Changing an antibody Fv against a Lactobacillaceae ubiquitin-like domain

The starting design is an antibody Fv that lays its heavy-chain CDR-H3 loop along a strand of the target and rests its light-chain CDR-L1 loop against a helical stretch. The target is a ubiquitin-like domain-containing protein from Lactobacillaceae, possibly just one domain of it.

Target sequence: MIVEERWIRLELIYQKQSLDLKIRRQMTVAQLDQRLKPLLRQQFGIQTAFQLRLWQRSQKFEGSIGDLAIGDGERLIVELVAN

Starting design: VH: QVQLPESGPRLVKPSETLSLTCSVSGESINGDDYIWTWIRQHPGKGLEWIGNIDYDGNTKYSPSLKTRLTISIDTSKNQFYLRLNSATAADTAVYYCARFKIEYILLGEYVQTDTVWGQGTTVTVSS VL: DIVMTQSPLSLPVTPGEPASISCRSSQSLLARNGYNYLDWYLQKPGQSPQLLIYLASERASGVPDRFSGSGSGTYFTLKISRVEAEDVGVYYCMQNLQGLPTFGQGTKVEIK

Backbone model:
Amino acid sequence: MIVEERWIRLELIYQKQSLDLKIRRQMTVAQLDQRLKPLLRQQFGIQTAFQLRLWQRSQKFEGSIGDLAIGDGERLIVELVAN
Amino acid sequence: QVQLPESGPRLVKPSETLSLTCSVSGESINGDDYIWTWIRQHPGKGLEWIGNIDYDGNTKYSPSLKTRLTISIDTSKNQFYLRLNSATAADTAVYYCARFKIEYILLGEYVQTDTVWGQGTTVTVSS
Amino acid sequence: DIVMTQSPLSLPVTPGEPASISCRSSQSLLARNGYNYLDWYLQKPGQSPQLLIYLASERASGVPDRFSGSGSGTYFTLKISRVEAEDVGVYYCMQNLQGLPTFGQGTKVEIK
């Protein structure tokens, strides 16, 4: 296992605001969603359901992060779940 | 499974240097997802954090011990070390080494989550 | 230094009943990432400490769900919903907000 691939750096975007994340590649998207709830509340005031989407990609952001074909600097868009 | 036995002299004379070794087995100490830590427990008292070191050799020290304290790491031997100069009776304690797993959320801000501890070794400072 | 103060320091318990331990910090442990940097440890008799709760409310791996942590800012609580005989030992809170951890004095839990 290559040590330098343990972490992935992602940009989390909501409207015109962004935060730089550093996430363990073995984390699942479901785990990341739970981890981000306090951060999104604190920094963006989000208290409702949300989902994460890869910017300008048709690939769904799901499963284990390390299994996705993405690299450092990928953008994650925070979308509030409507209706 | 990871084990962290502590070793070193169990009796230290006042004014001498207290020196301990933590020997890590079951995994490599050379990785950026752990912090290697020394913690002590005085007789009949609670836990006191001493300091820690990462695989690159970056240290943080308890302010109360900083002037006497050196923590070092040797990744080729899979060991890290505690040296506390000018020992006094107040340094009598059970000494633990521990591995703290780190995680991030924001870049540059980590939390410590999982831990593995050594069994502890008693060091007595007495004349 | 961030001072951590536990209450009570001694807690006699009856198996099957709930127990609660509190911990106060001299300054807020809430970081900008929305998490409180407060951990709970248990040191059973004759053993090394073990992590129970991290980030105020997250159970460590293998920790039974009868243990729960709560609180924010400067006041935190560890609860055991139904105490078991194996839960005896000394419980410590620890803060790690600035990368310079400090522990509370400990709470000794024992069967009465």

Binder residues carry H: for the heavy chain or L: for the light chain, and residues without a prefix are the target's. Numbering runs sequentially along each chain rather than following an antibody scheme. All structures and binding outcomes here are computer predictions, not measurements.

In CDR-H3, H:Ile105 and H:Leu107 pair backbone to backbone with Lys22 and Asp20, while H:Tyr104 and H:Leu106 press their side chains against the target. Acidic residues in CDR-H1 and CDR-H3 meet Arg6 and Arg24. In CDR-L1, H-bonds involving backbone atoms link L:Arg32, L:Asn33 and L:Tyr35 to Gln43, Leu39 and Arg35, respectively. Each change is made on the best design so far, initially this one.

There is reason to expect that H:L106R makes binding much weaker. The leucine, in CDR-H3, lies against Leu19 and Leu39, where strand and helix form a hydrophobic patch. With arginine, the Fv cannot be placed reliably on the target. A charged group is probably costly to bury among leucines, which offer nothing to replace the water it gives up.

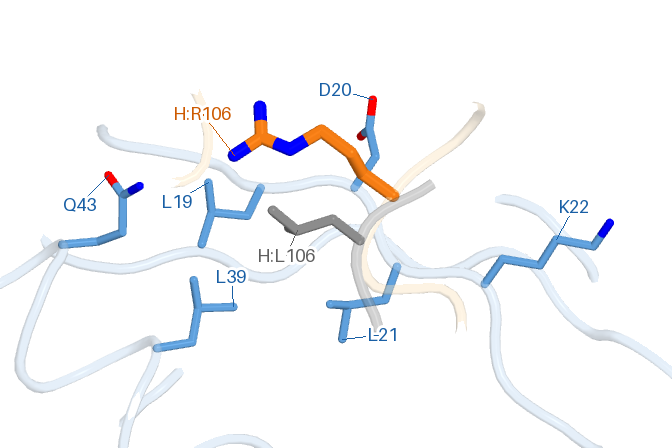
H:L106R near Leu19, Leu21 and Leu39, with the old side chain in gray, the new one in orange and target residues in blue. The close-ups each come from a single predicted structure, whose polar contacts are dashed; some don't hold up in repeat predictions, and the text doesn't count them.

The L:G34L design looks, in the prediction, like a far worse binder than the best design so far. This CDR-L1 glycine only grazes Pro38 and Gln42, and the leucine version has no dependable bound structure. There may be too little room for leucine, or the loop may need a backbone shape that glycine adopts more easily.

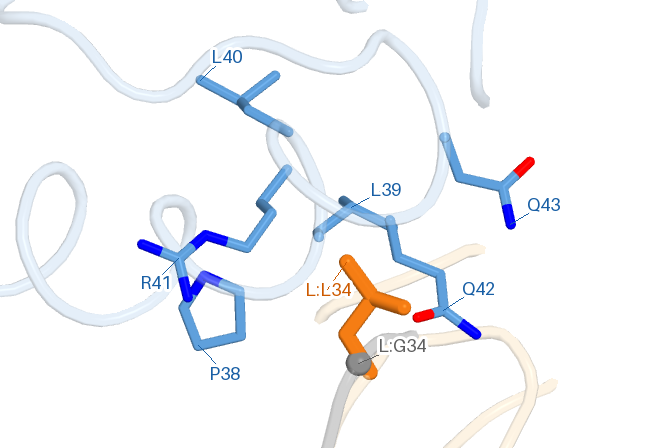
L:G34L laid onto the earlier design's pose, beside Pro38, Leu39 and Gln42.

The L:Y35S design's predicted binding falls far short of the best design so far. The CDR-L1 tyrosine rests on Arg35 and Pro38 and hydrogen bonds to the Arg35 backbone. No trustworthy complex emerges with serine. It keeps a hydroxyl, but presumably cannot reach as far, and it has no ring to lay against the proline.

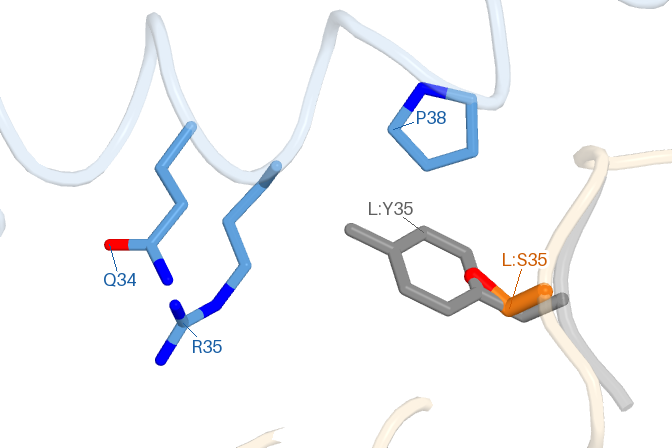
L:Y35S with Gln34, Arg35 and Pro38.

Following H:I102A + L:Y35L, computed binding is sharply reduced. H:Ile102, in CDR-H3, has a backbone hydrogen bond to Arg24, and L:Tyr35 holds the helix. Alanine could in principle keep a backbone bond, whereas leucine lacks the tyrosine's hydroxyl and flat ring. Still, the new binding arrangement is uncertain, and this pair alone cannot apportion the loss.

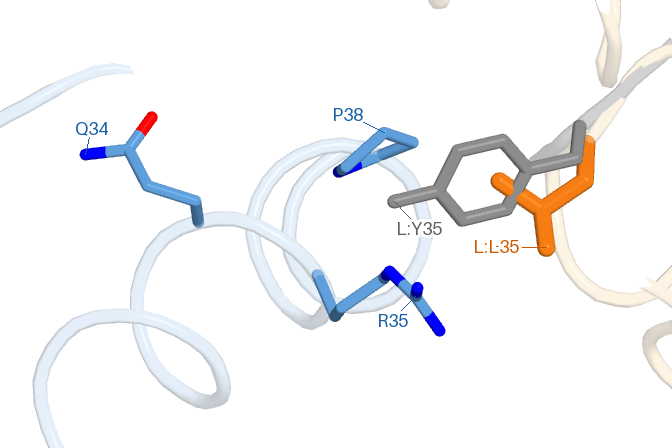
L:Y35L laid onto the earlier design's pose, near Gln34, Arg35 and Pro38.

Under L:L30Q, the interface is expected to become weaker. Leucine and glutamine both just brush Gln42 from CDR-L1, and H:Ile105 even gains packing against Met27. The contacts don't explain the decline, though the leucine might help support its own loop.

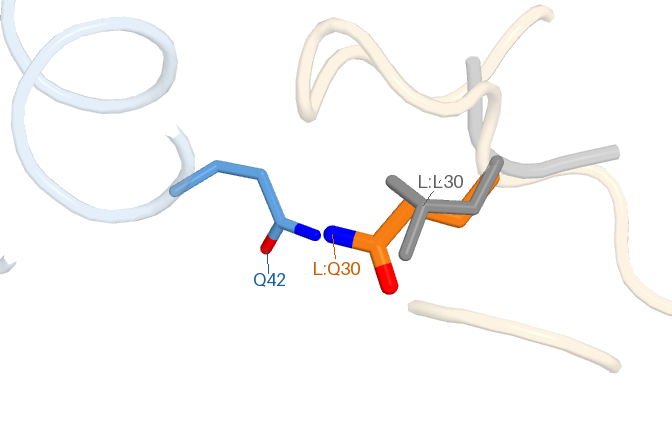
L:L30Q beside Gln42.

The prediction gives reason to expect much weaker binding from L:N33L. The asparagine's backbone hydrogen bonds to the backbone of Leu39, while the leucine design finds no convincing placement. Leucine has the same backbone groups, so the side chain may matter indirectly. Asparagine often stabilizes turns, and could be shaping this part of CDR-L1.

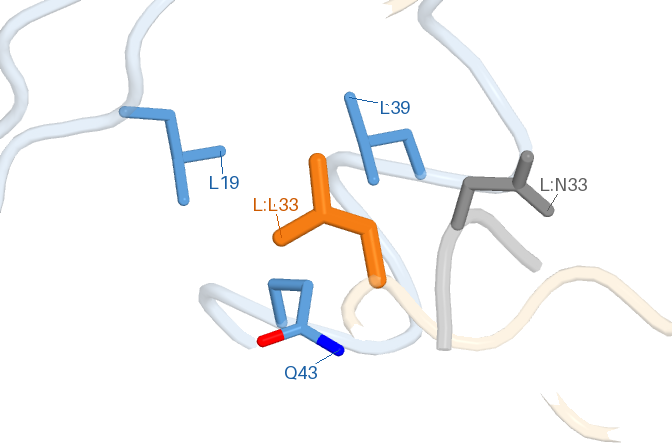
L:N33L with Leu19, Leu39 and Gln43.

As modelled, H:Y104Q looks like a much poorer binder than the best design so far. The CDR-H3 tyrosine lies against Trp7 and Lys22, and with glutamine the complex is too uncertain to read. A flexible polar amide is probably a poor substitute for the broad packing surface of a ring.

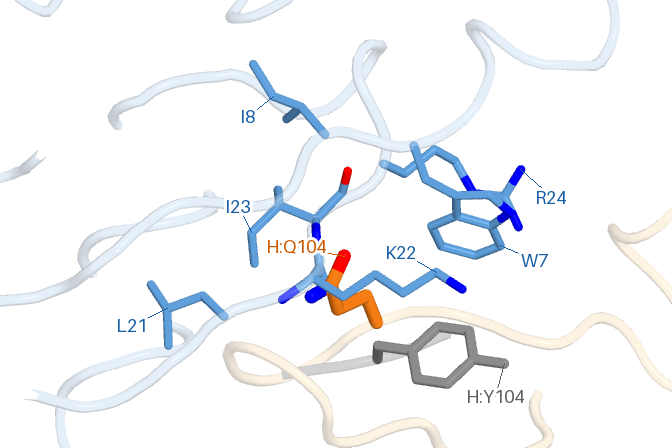
H:Y104Q laid onto the earlier design's pose, near Trp7, Lys22 and Ile23.

In predicted binding, H:D32N greatly underperforms the best design so far. This CDR-H1 aspartate forms a salt bridge with Arg6 and a hydrogen bond to Trp7. Asparagine is nearly the same size but neutral, and yields no reliable complex. That suggests a carboxylate is useful near this basic patch, without showing which of its interactions matters.

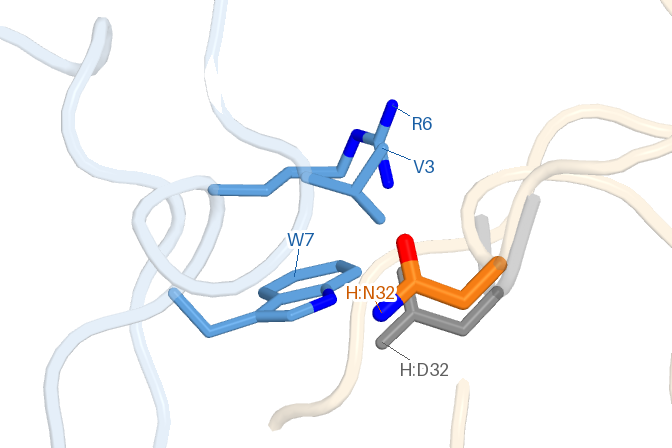
H:D32N laid onto the earlier design's pose, with Val3, Arg6 and Trp7.

After H:E103I, modelled binding is greatly reduced. The CDR-H3 glutamate lies along Arg24 and forms a salt bridge with it, while the isoleucine design has no well-defined position on the target. A branched hydrophobic side chain may suit these charged surroundings badly, or may disturb the loop.

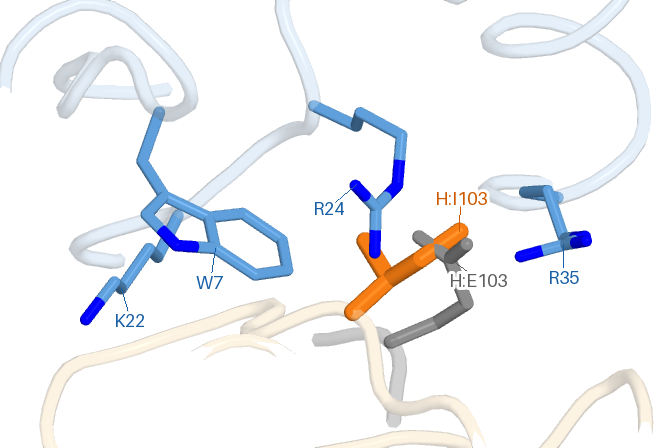
H:E103I laid onto the earlier design's pose, among Trp7, Lys22, Arg24 and Arg35.

Under H:K101W + L:G34D, the interface is predicted to weaken. In CDR-H3, tryptophan replaces a positive charge close to Arg24 with packing against it. The new light-chain aspartate skims Gln42 and Gln43, where glycine skimmed Pro38 and Gln42. The Fv also shifts: H:Glu103 moves its packing and salt bridge from Arg24 to Arg35, H:Asp32 loses its salt bridge to Arg6, and H:Asp33 settles against Arg24. Any benefit from removing the repulsion seems outweighed, though either change could be responsible.

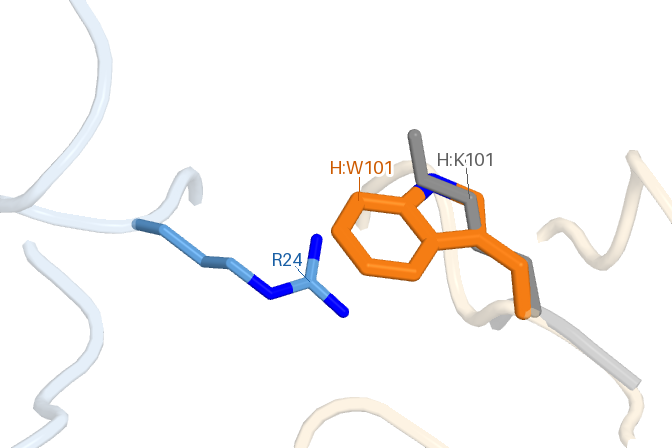
H:K101W beside Arg24, with the old binder laid onto the new pose.

We can expect L:L30G to make binding weaker. The leucine's faint contact with Gln42 disappears, while H:Lys101 gains packing against Arg24 and H:Ile105 against Met27. So little is lost directly that, as with glutamine, an effect on the shape of CDR-L1 seems plausible. The starting design remains the best so far.

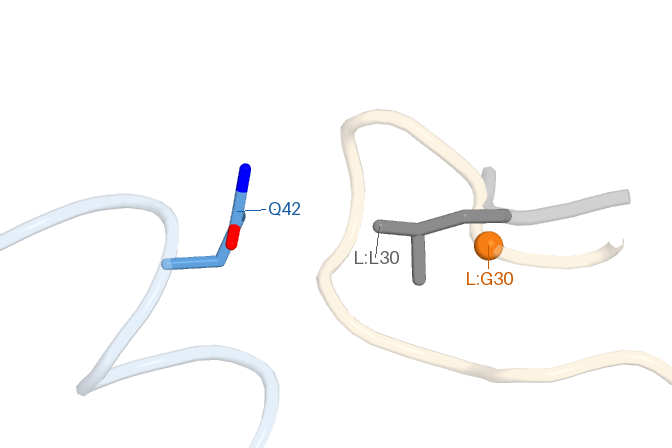
L:L30G beside Gln42.

The H:Y104F design looks like a better binder than the best design so far in the prediction, and is carried forward. Without its hydroxyl, the ring trades Trp7 and Lys22 for Ile23 and Arg35. New packing also appears between H:Asp33 and Arg24, H:Ile105 and Lys22, and H:Leu107 and Leu19. Taken with the glutamine result, this suggests the position favors a ring, and that a less polar one fits well beside Ile23. Meanwhile H:Asp32 loses its salt bridge to Arg6, and H:Glu103 its salt bridge and packing with Arg24, so those pairings alone may not explain the earlier losses at these positions.

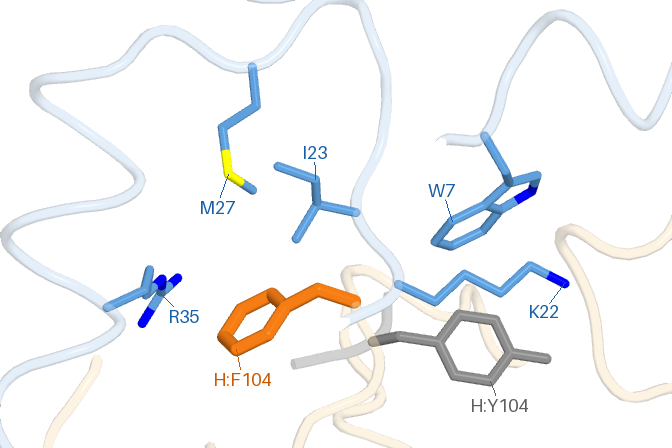
H:Y104F with Trp7, Lys22, Ile23 and Arg35.

The computed binding of H:I105E + L:A31G outperforms the best design so far, and both changes are kept. The glutamate preserves the backbone pairing with Lys22 but gives up isoleucine's packing against it. In CDR-L1, glycine grazes Gln42 just as alanine does, and elsewhere H:Asp33 stops packing against Arg24. An acid may complement this basic strand, although no salt bridge to Lys22 appears, and glycine may let its loop relax. The contacts don't account for the gain, and neither change can be credited alone.

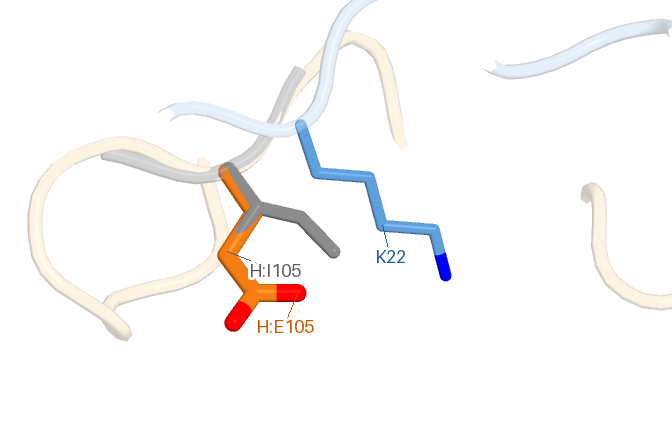
H:I105E beside Lys22.

Following L:L30G on this updated design, predicted binding is reduced. Once more the light touch on Gln42 goes, this time with no other contact changing. The same outcome in two backgrounds supports the idea that the leucine contributes something beyond touching the target.

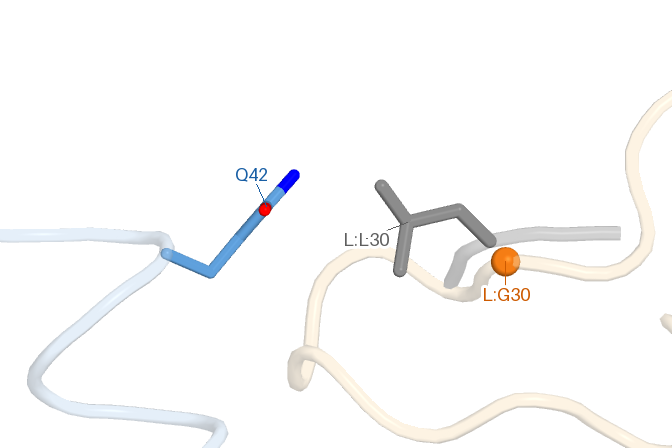
L:L30G with Gln42 drawn alongside.

Under L:Y35L, now made alone, the interface is expected to become far weaker. Tyrosine's hydrogen bond to the Arg35 backbone and its packing against Pro38 vanish, and leucine keeps no steady contact. The heavy chain is affected too: H:Asp33 loses its packing and salt bridge with Arg6, and H:Ile102 its backbone bond to Arg24. H:Asp33 now leans on Arg24, and H:Glu105 gains packing and a salt bridge with Lys22, but these apparently cannot make up for the lost hold on the helix.

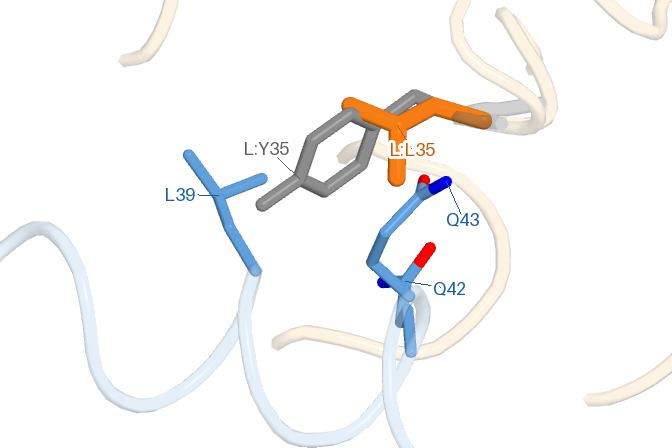
L:Y35L near Leu39, Gln42 and Gln43, with the old binder laid onto the new pose.

There is reason to expect that L:N33I makes binding much weaker. Isoleucine keeps asparagine's backbone bond to Leu39 and adds packing there. H:Glu103 also gains contact with Met27, H:Phe104 with Leu21, and H:Glu105 a salt bridge with Lys22. However, H:Leu107 loses both its backbone pairing with Asp20 and its packing against Leu19, and H:Ile102 loses its backbone bond to Arg24. A bulkier hydrophobic residue here may unsettle the fit of both loops, which would also agree with the leucine result.

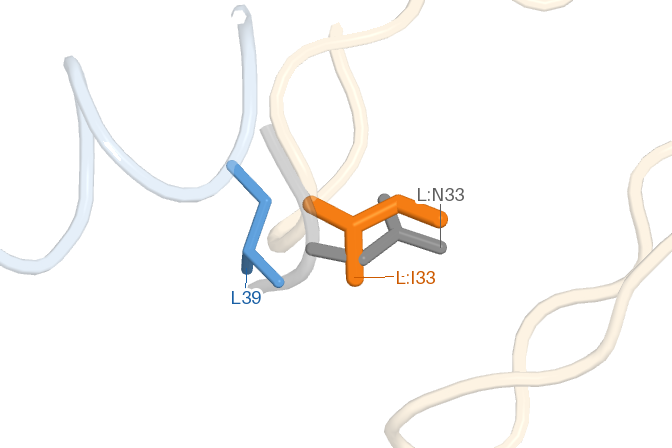
L:N33I beside Leu39.

The L:Y35N design is modelled as a far worse binder than the best design so far. Where tyrosine reaches the Arg35 backbone and covers Pro38, asparagine leaves no credible bound arrangement. Alongside serine and leucine, this suggests that neither polarity nor hydrophobic bulk is enough by itself, and that the site favors tyrosine's combination of ring, reach and hydroxyl.

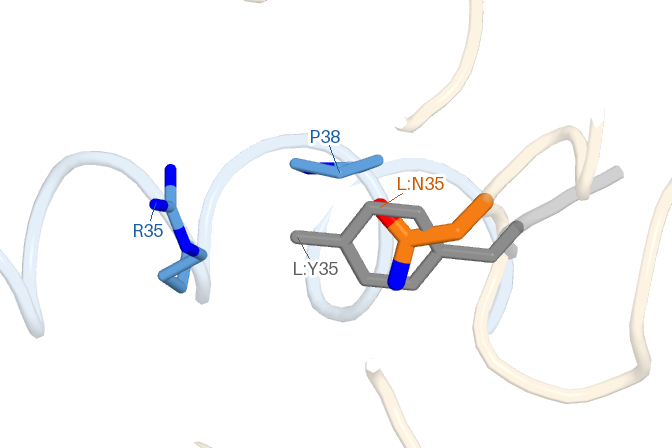
L:Y35N with Arg35 and Pro38.

The H:G31L design's predicted binding surpasses the best design so far, and the change is kept. The CDR-H1 glycine has no steady contact with the target, while leucine just reaches Arg6, and H:Asp33 stops packing against that arginine. These small differences don't explain the gain. Leucine might stiffen the loop or cover a little of the interface's edge.

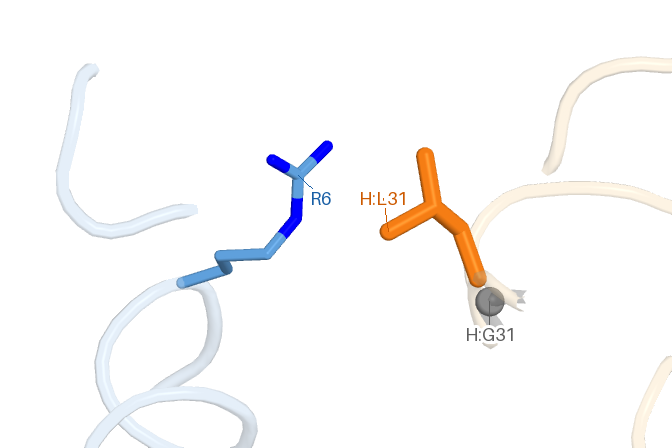
H:G31L beside Arg6.

The best design overall is H:G31L + H:Y104F + H:I105E + L:A31G. It is predicted to bind far better than the starting design, and its interface is modelled with confidence.

Final design: VH: QVQLPESGPRLVKPSETLSLTCSVSGESINLDDYIWTWIRQHPGKGLEWIGNIDYDGNTKYSPSLKTRLTISIDTSKNQFYLRLNSATAADTAVYYCARFKIEFELLGEYVQTDTVWGQGTTVTVSS VL: DIVMTQSPLSLPVTPGEPASISCRSSQSLLGRNGYNYLDWYLQKPGQSPQLLIYLASERASGVPDRFSGSGSGTYFTLKISRVEAEDVGVYYCMQNLQGLPTFGQGTKVEIK

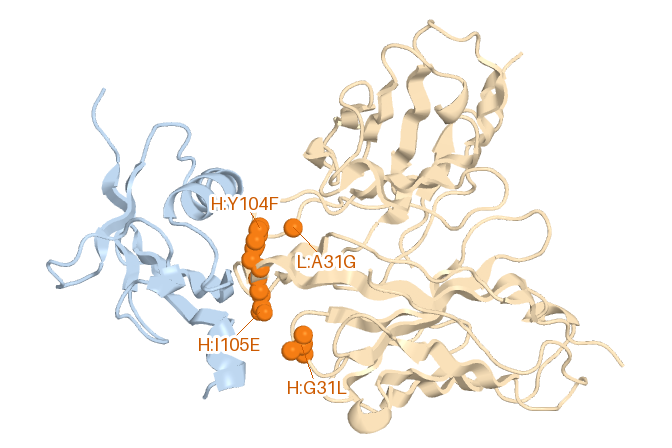
The whole final complex, with the target in pale blue, the binder in pale orange and side chains that differ from the start as orange spheres.

For this target, the predictions favor a CDR-H3 that follows the strand through backbone hydrogen bonds: H:Leu107 to Asp20, H:Glu105 to Lys22, and H:Ile102 and H:Glu103 to Arg24. Hydrophobic side chains lie between strand and helix, with H:Phe104 against Ile23 and Arg35, H:Leu106 against Leu21, Leu36 and Leu39, and H:Leu107 against Leu19, Leu39 and Gln43. Acids suit the basic surface nearby, where H:Asp33 bridges to Arg6 and Arg24 and joins H:Asp32 in hydrogen bonding to Trp7. At that edge, H:Leu31 is preferred to glycine.

On the helix, they favor the ring and hydroxyl of L:Tyr35 at Arg35 and Pro38, the small polar L:Asn33 at Leu39, and the retention of L:Gly34 and L:Leu30 despite their slight contacts. Hydrogen bonds from L:Arg32 to Gln43 and from the framework residue L:Tyr54 to Arg35 complete this side. L:Gly31 and H:Glu105 are supported only as a pair.

The predictions argue against putting a positive charge in place of H:Leu106, removing the ring of H:Phe104 or L:Tyr35, replacing the acids H:Asp32 or H:Glu103 with neutral residues, and adding hydrophobic bulk at L:Asn33 or L:Gly34. Extra side-chain contacts appear to be a poor trade when they cost the backbone hydrogen bonds along the strand.